Engineer: What surface does this nanobody cover on its target, an HPr domain-containing protein from Paenibacillus?

The target is: MKKTFIVKNTDGLHYRPASLIVEIAQQAPCSLKLIKEGKTANPASMMSILKLGVKYGEAITIETEGDHAESILDAIGRIIETNEE

The starting binder is: QVQLVESGGGLVQAGDSLRLSCAASGRTSSSAAMGWFRQALGKEREFVAVIIGSVGVTYYTDSVKGRFTISRDNAKNTVYLQMNSLKPEDTAVYYCARLKGNGKLPSRPTDWNAYWGQGTQVTVSS

In silico complex, binder last:
Amino acid sequence: MKKTFIVKNTDGLHYRPASLIVEIAQQAPCSLKLIKEGKTANPASMMSILKLGVKYGEAITIETEGDHAESILDAIGRIIETNEE
Amino acid sequence: QVQLVESGGGLVQAGDSLRLSCAASGRTSSSAAMGWFRQALGKEREFVAVIIGSVGVTYYTDSVKGRFTISRDNAKNTVYLQMNSLKPEDTAVYYCARLKGNGKLPSRPTDWNAYWGQGTQVTVSS
Repeated sequence: MKKTFIVKNTDGLHYRPASLIVEIAQQAPCSLKLIKEGKTANPASMMSILKLGVKYGEAITIETEGDHAESILDAIGRIIETNEE
Repeated sequence: QVQLVESGGGLVQAGDSLRLSCAASGRTSSSAAMGWFRQALGKEREFVAVIIGSVGVTYYTDSVKGRFTISRDNAKNTVYLQMNSLKPEDTAVYYCARLKGNGKLPSRPTDWNAYWGQGTQVTVSS
């Protein structure tokens, strides 16, 4: 399944939100991709996420497939849409 | 080595609530996946609930969604399962588990490479 989210962290997907995403992606029971403007990133890799260069207000798409895919997608979406410190 | 001890089980009536606790000792990590499983008589152990990551992302088997809540207290190295609106179908031995390592959770609960507790019996009468 796919959903697109607008980044609400004022500094974009910087180290803090990226580290939270990595934590979830490394243990999730489903497959995950982050997609921005045709570029694909592995959300279990900090460097892969940071290379997307996603900024505040930009759209990013999350794709999940497998067990509990919807719950995991929504959890990562909340990190993206929350301005966390 | 990690040791897990479950508590809080008992005999209750349908509609009642119970809260299970799982205290961990030994080497623990606040971000390690922890979960609850259950095994009814004559059946395979099944997944109930899990909590992962430092944010505390949770997910549940469909039959308990909206009724059960997993949570944890990292200061006490304890994970909880709040069980509301209990049904006779929830009768089982409930096991706490902590995943070894940081790898992906297997799609099948029986494939978890985990430390397991000894279990606590929950019996729900009609």

Analyst: It covers two helices and their adjoining loops, where the target's hydrophobic Leu20, Ile24, Ile72 and Ala75 lie beside polar Glu23, Gln26 and Gln27. All structures and effects on binding are a model's predictions, plausible but unmeasured. Numbering is sequential along each chain, and each candidate is compared with its parent, the best design so far.

Engineer: What does Ala32Lys + Ala33Pro + Gly53Glu do in CDR1 and CDR2?

Analyst: Predicted affinity falls sharply. The small original residues graze target Gln27, with binder Gly53 also near target Glu23. The candidate has no reliable pose, so crowding or charge repulsion is only a guess.

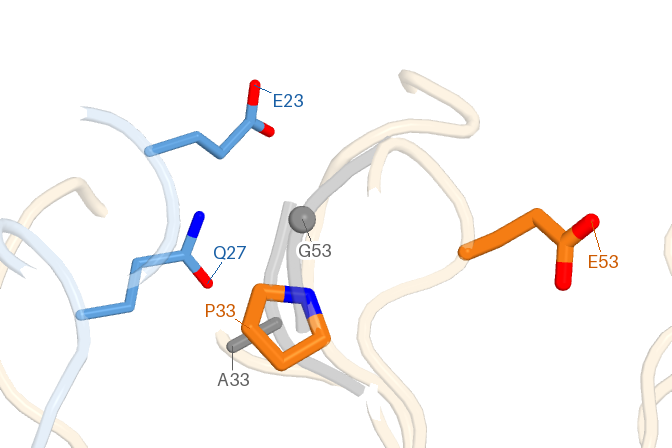
Ala33Pro + Gly53Glu near target Glu23 and Gln27, with old side chains gray, new ones orange and target residues blue. Each close-up shows one of several predicted models, with close polar atoms joined by dashes; the description keeps to bonds found in a majority of the models.

Engineer: And Ala33Thr + Tyr59Asn + Asn102Ser + Lys104Leu?

Analyst: The calculation strongly disfavors it. In the parent, Tyr59 rests against target Pro29, His68 and Ile72, while binder Lys104 hydrogen-bonds to the backbone of target Ala25, Ala28 and Cys30. Losing either side chain could explain why no dependable pose emerges.

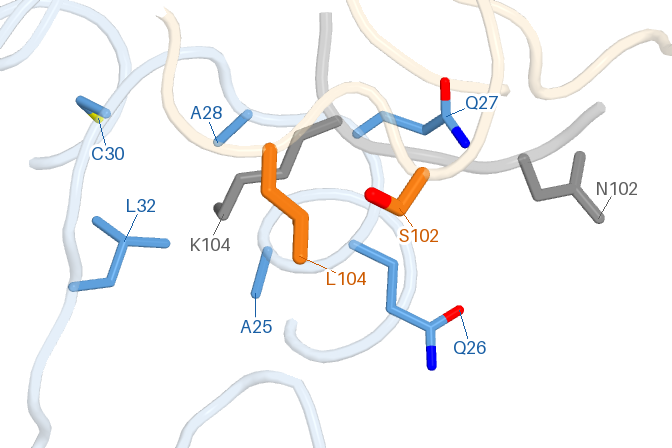
Lys104Leu + Asn102Ser beside target Ala25, Gln26, Gln27, Ala28 and Cys30.

Engineer: What about Ile52Leu + Ser54Lys + Tyr59His + Asn102His?

Analyst: Predicted binding is greatly reduced. Binder Ile52 normally meets target Ile24, and binder Ser54 hydrogen-bonds to target Glu23. The new contacts are uncertain, and no single mutation can be blamed.

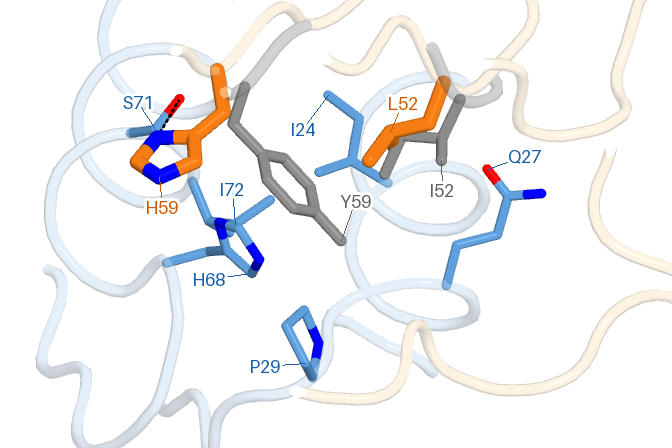
Tyr59His + Ile52Leu with target Ile24, Pro29, His68 and Ile72.

Engineer: How does Val57Met + Asn102Asp + Ser107Phe fare?

Analyst: The modelled interaction gets much weaker, with no trustworthy pose. Val57 in CDR2 fits against target Ile24 and Ala75. Methionine may be too long, though the peripheral CDR3 mutations could also matter.

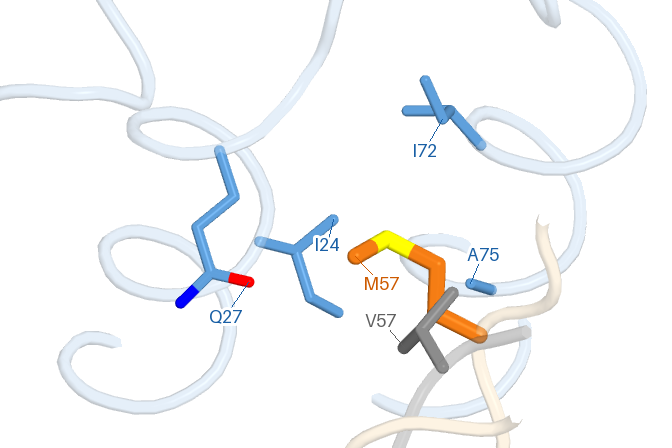
Val57Met near target Ile24, Gln27, Ile72 and Ala75.

Engineer: And Val57Leu alone?

Analyst: Predicted affinity drops steeply, and the binder cannot be placed reliably. Leucine is still hydrophobic, so the patch at target Ile24 and Ala75 probably suits valine's smaller, beta-branched shape.

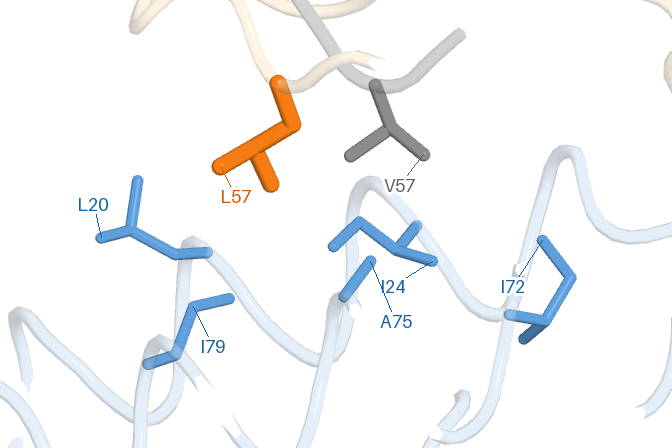
Val57Leu among target Leu20, Ile24, Ile72, Ala75 and Ile79.

Engineer: What does Lys104Glu do in CDR3?

Analyst: It is heavily disfavored by the calculation, leaving the pose unclear. Lysine can donate hydrogen bonds to the backbone carbonyls where the target helix ends, around Ala25 and Ala28. Negatively charged glutamate cannot, and is plausibly repelled.

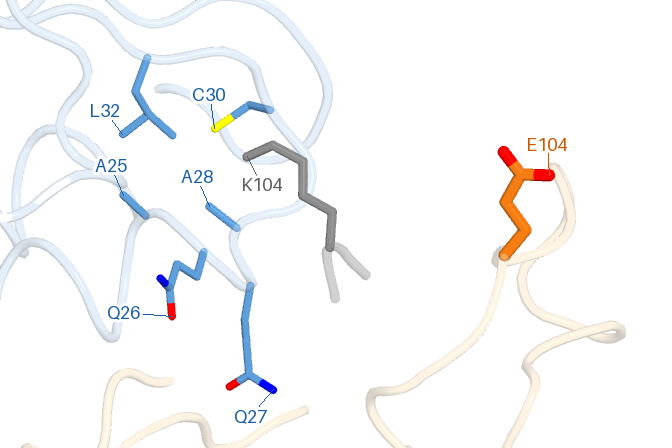
Lys104Glu laid onto the parent's pose, near target Ala25, Ala28 and Cys30.

Engineer: And Ser29Phe in CDR1?

Analyst: Predicted binding is essentially unchanged, so the parent stays. Neither side chain steadily reaches the target. Elsewhere, binder Phe47 and Ser107 pick up target His68 and Asp67 respectively, while binder Lys104 loses its bond to target Ala28.

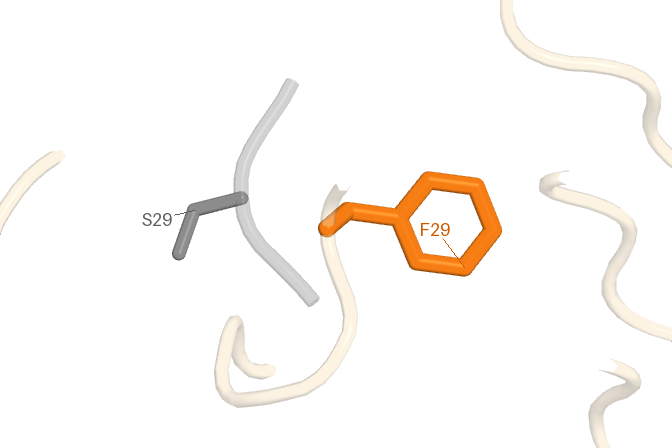
Ser29Phe, with no target residue close enough to draw.

Engineer: What comes of Ser31Arg + Asn102Gly + Lys104His + Leu105Ile?

Analyst: The modelled interaction gets weaker. The parent's Ser31 touches target Glu23, and its Lys104 and Leu105 pair backbone to backbone with target Gln26 and Gln27. That pairing may be disturbed, but the new pose is too uncertain to tell.

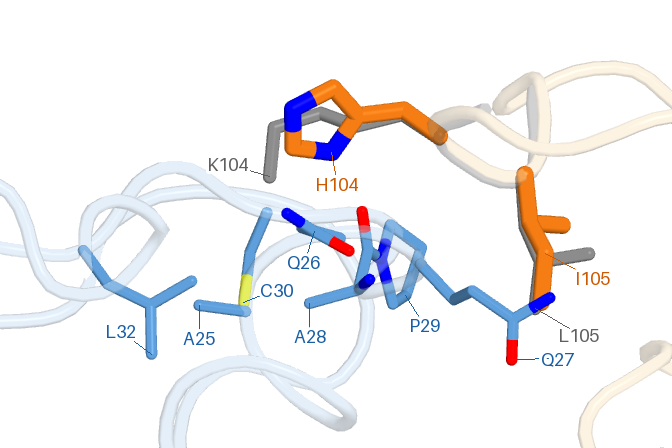
Lys104His + Leu105Ile beside target Gln26, Gln27, Ala28 and Pro29.

Engineer: And Ser54Lys + Gly103Leu + Lys104Val?

Analyst: Predicted affinity falls a long way, without a convincing pose. The binder loses the hydroxyl that bonds to target Glu23 and the amine that reaches the target backbone, and either loss could contribute.

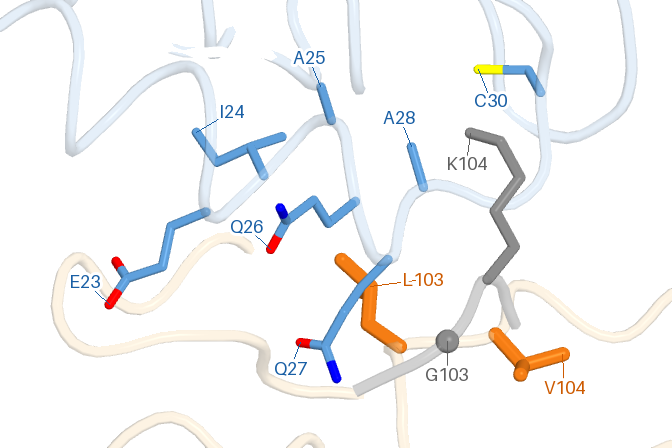
Lys104Val + Gly103Leu laid onto the parent's pose, near target Gln26, Gln27 and Ala28.

Engineer: What about Ile52Phe in CDR2?

Analyst: Predicted affinity rises sharply, and this becomes the parent. Isoleucine meets only target Ile24, whereas the ring also reaches Gln27 and Ile72, apparently filling space between the helices. Binder Gly103 and Ser107 gain hydrogen bonds to target Gln27 and Asp67 respectively, although binder Lys104 loses those to target Gln26 and Cys30.

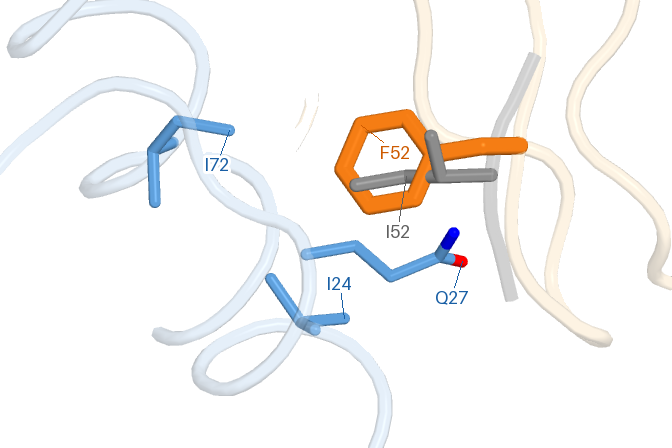
Ile52Phe with target Ile24, Gln27 and Ile72.

Engineer: How does Phe52Gly + Val57Ile + Tyr59Asn + Leu105Phe fare?

Analyst: The calculation strongly disfavors it and settles on no clear pose. Removing both aromatic rings from CDR2 probably strips away much of the packing over target Ile24, Pro29 and Ile72.

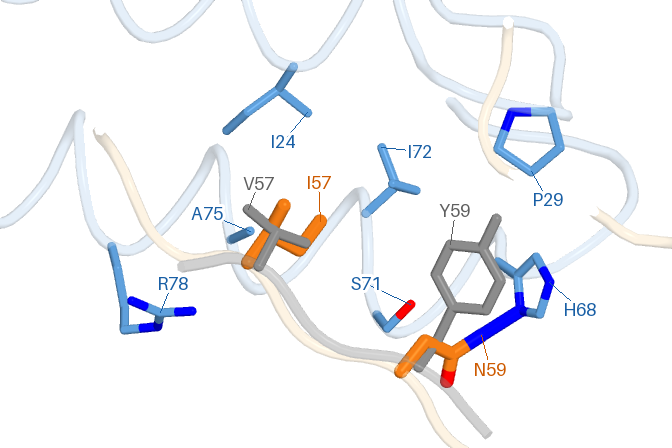
Tyr59Asn + Val57Ile near target Ile24, Pro29, His68, Ile72 and Ala75.

Engineer: And Ser54Tyr + Val57Gly + Lys104Val + Leu105Ile?

Analyst: Predicted binding is much reduced, with the placement unresolved. Glycine cannot replace valine's packing, and tyrosine may be too large beside target Glu23. The parent's Lys104, now lying against target Ala28 and Pro29, is also lost.

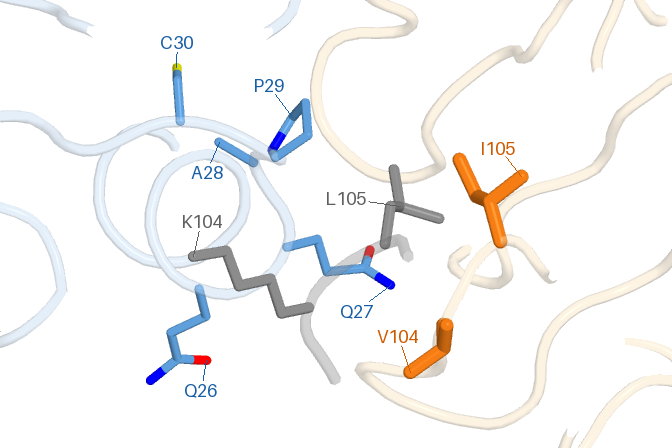
Lys104Val + Leu105Ile laid onto the parent's pose, near target Gln27, Ala28 and Pro29.

Engineer: What does Ser54Thr + Asn102Arg + Gly103His do?

Analyst: The modelled interaction gets stronger, and all three carry forward. Binder Thr54 keeps the hydrogen bonds to target Glu23 and adds packing against Leu20, presumably through its methyl group. Binder Arg102 and His103 only brush the target, and position 103 loses its bond to target Gln27. The gain belongs to the set as a whole.

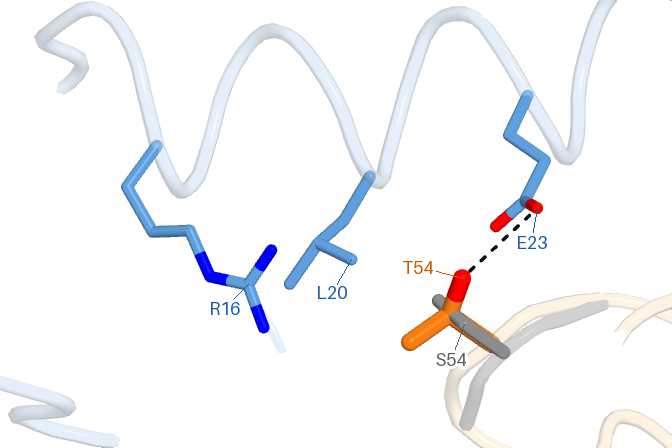
Ser54Thr with target Arg16, Leu20 and Glu23.

Engineer: And Thr54Asn?

Analyst: Predicted affinity falls. Asparagine keeps the backbone bond to target Glu23 but loses the side-chain bond and the contact with target Leu20. Threonine's hydroxyl and methyl seem to suit this partly polar spot.

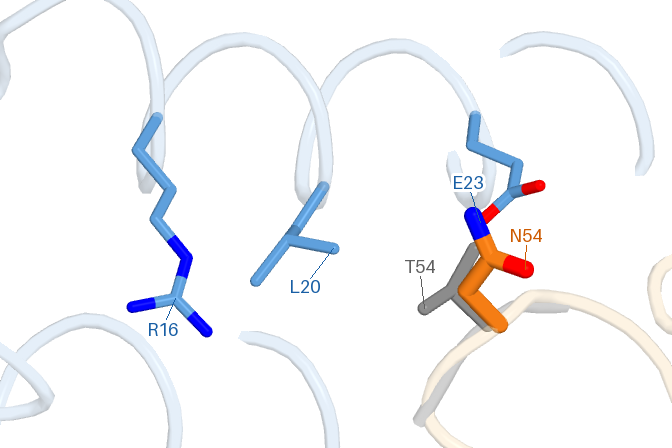
Thr54Asn with target Arg16, Leu20 and Glu23.

Engineer: What about Phe52Leu?

Analyst: The modelled interaction gets far weaker. Leucine holds target Ile24 but lets go of Gln27 and Ile72, and binder Leu105 stops packing against that glutamine. New contacts from binder Ser31, Ala33 and Val55 do not compensate, suggesting that the ring's reach matters.

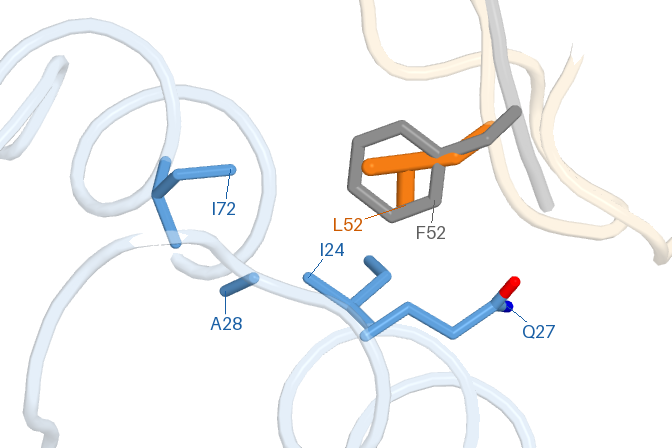
Phe52Leu near target Ile24, Gln27, Ala28 and Ile72.

Engineer: And Phe52Tyr + Leu99Tyr + Arg102Tyr + His103Asn?

Analyst: Predicted binding is improved, making this the parent. Binder Tyr52 keeps the ring's packing and adds a hydrogen bond to the backbone of target Ile24. CDR3 closes around target Gln27: binder Tyr102 lies against it, and the backbones of binder Asn103 and Gly101 hydrogen-bond to it. Binder Tyr99, like the leucine, hardly reaches it. No mutation can take sole credit.

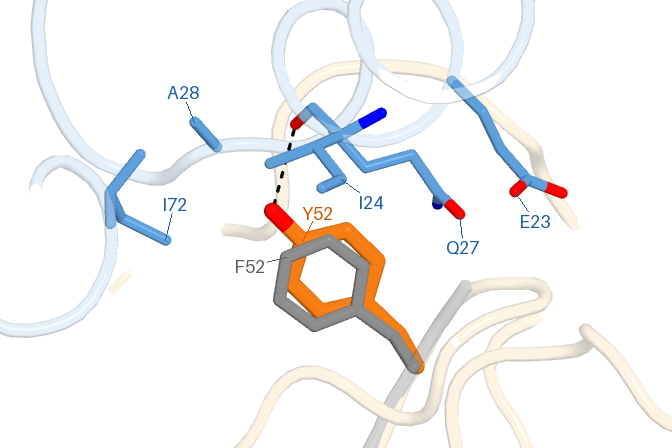
Phe52Tyr near target Ile24, Gln27 and Ile72.

Engineer: What comes of Tyr59His + Asn103Asp + Leu105Asp?

Analyst: Predicted affinity drops sharply, and the pose shifts. Binder His59 bonds to target Ser71 but gives up Pro29 and Ile72. Binder positions 101, 103 and 105 lose their backbone bonds to target Gln27, and binder Tyr52 leaves target Ile24. Fresh contacts from binder Ser31 and Val55 are apparently too little in return.

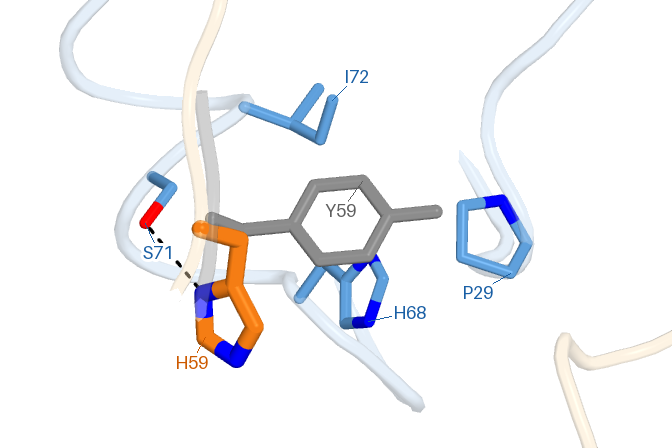
Tyr59His with target Pro29, His68, Ser71 and Ile72.

Engineer: And Gly53Asn + Tyr59His + Tyr102Lys + Asn103Asp?

Analyst: It is strongly disfavored by the calculation. Binder His59 again trades target Pro29 and Ile72 for Ser71, while binder Lys102 and Asp103 merely skim target Gln26 and Gln27. Binder Asn53 now meets target Glu23 and Ile24, perhaps displacing binder Tyr52, which leaves target Ile24 and bonds to His68.

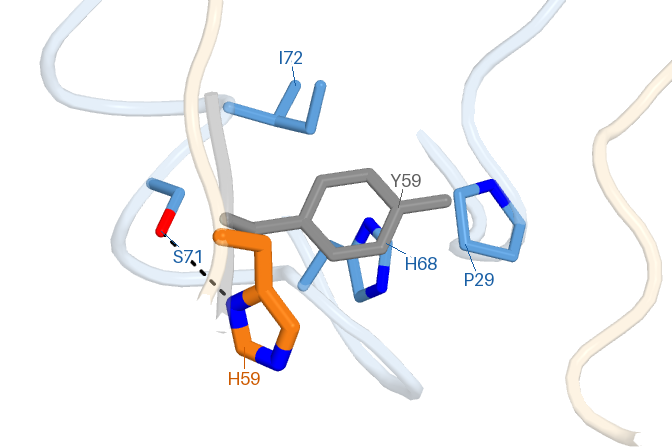
Tyr59His in this candidate, beside target Pro29, His68, Ser71 and Ile72.

Engineer: Which design comes out best?

Analyst: The one carrying Ile52Tyr + Ser54Thr + Leu99Tyr + Asn102Tyr + Gly103Asn relative to the start. Its predicted binding is greatly improved, and its interface is modelled with confidence.

Its sequence is: QVQLVESGGGLVQAGDSLRLSCAASGRTSSSAAMGWFRQALGKEREFVAVIYGTVGVTYYTDSVKGRFTISRDNAKNTVYLQMNSLKPEDTAVYYCARYKGYNKLPSRPTDWNAYWGQGTQVTVSS

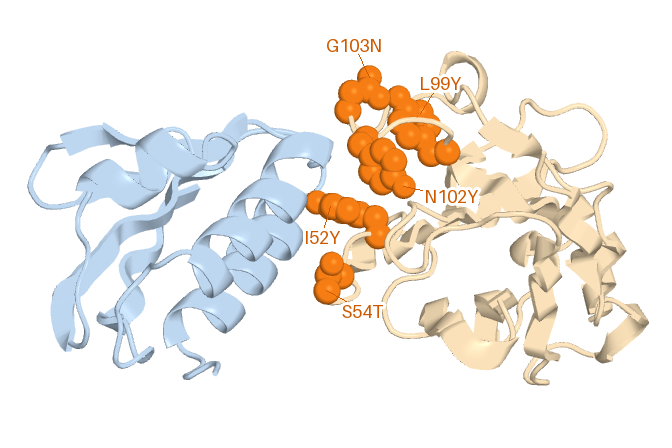
The whole final complex, with the target pale blue, the binder pale orange and side chains that differ from the start as orange spheres.

Engineer: So what does this target want from a binder?

Analyst: The predictions favor an aromatic ring at binder position 52, spanning target Ile24, Gln27 and Ile72, and threonine at 54, serving both target Glu23 and Leu20. They favor compact valine at 57 and lysine at 104, by the target helix's end. Combined mutations also support, less directly, tyrosine at 59 over target Pro29, His68 and Ile72, and a CDR3 that holds target Gln27 through backbone bonds and packing from binder Tyr102 and Leu105.

They disfavor leucine at binder position 52 or 57, asparagine at 54 and glutamate at 104. Smaller side chains at 59, larger ones at 53 and acids at 103 or 105 also look worth avoiding, though those appear only alongside other mutations.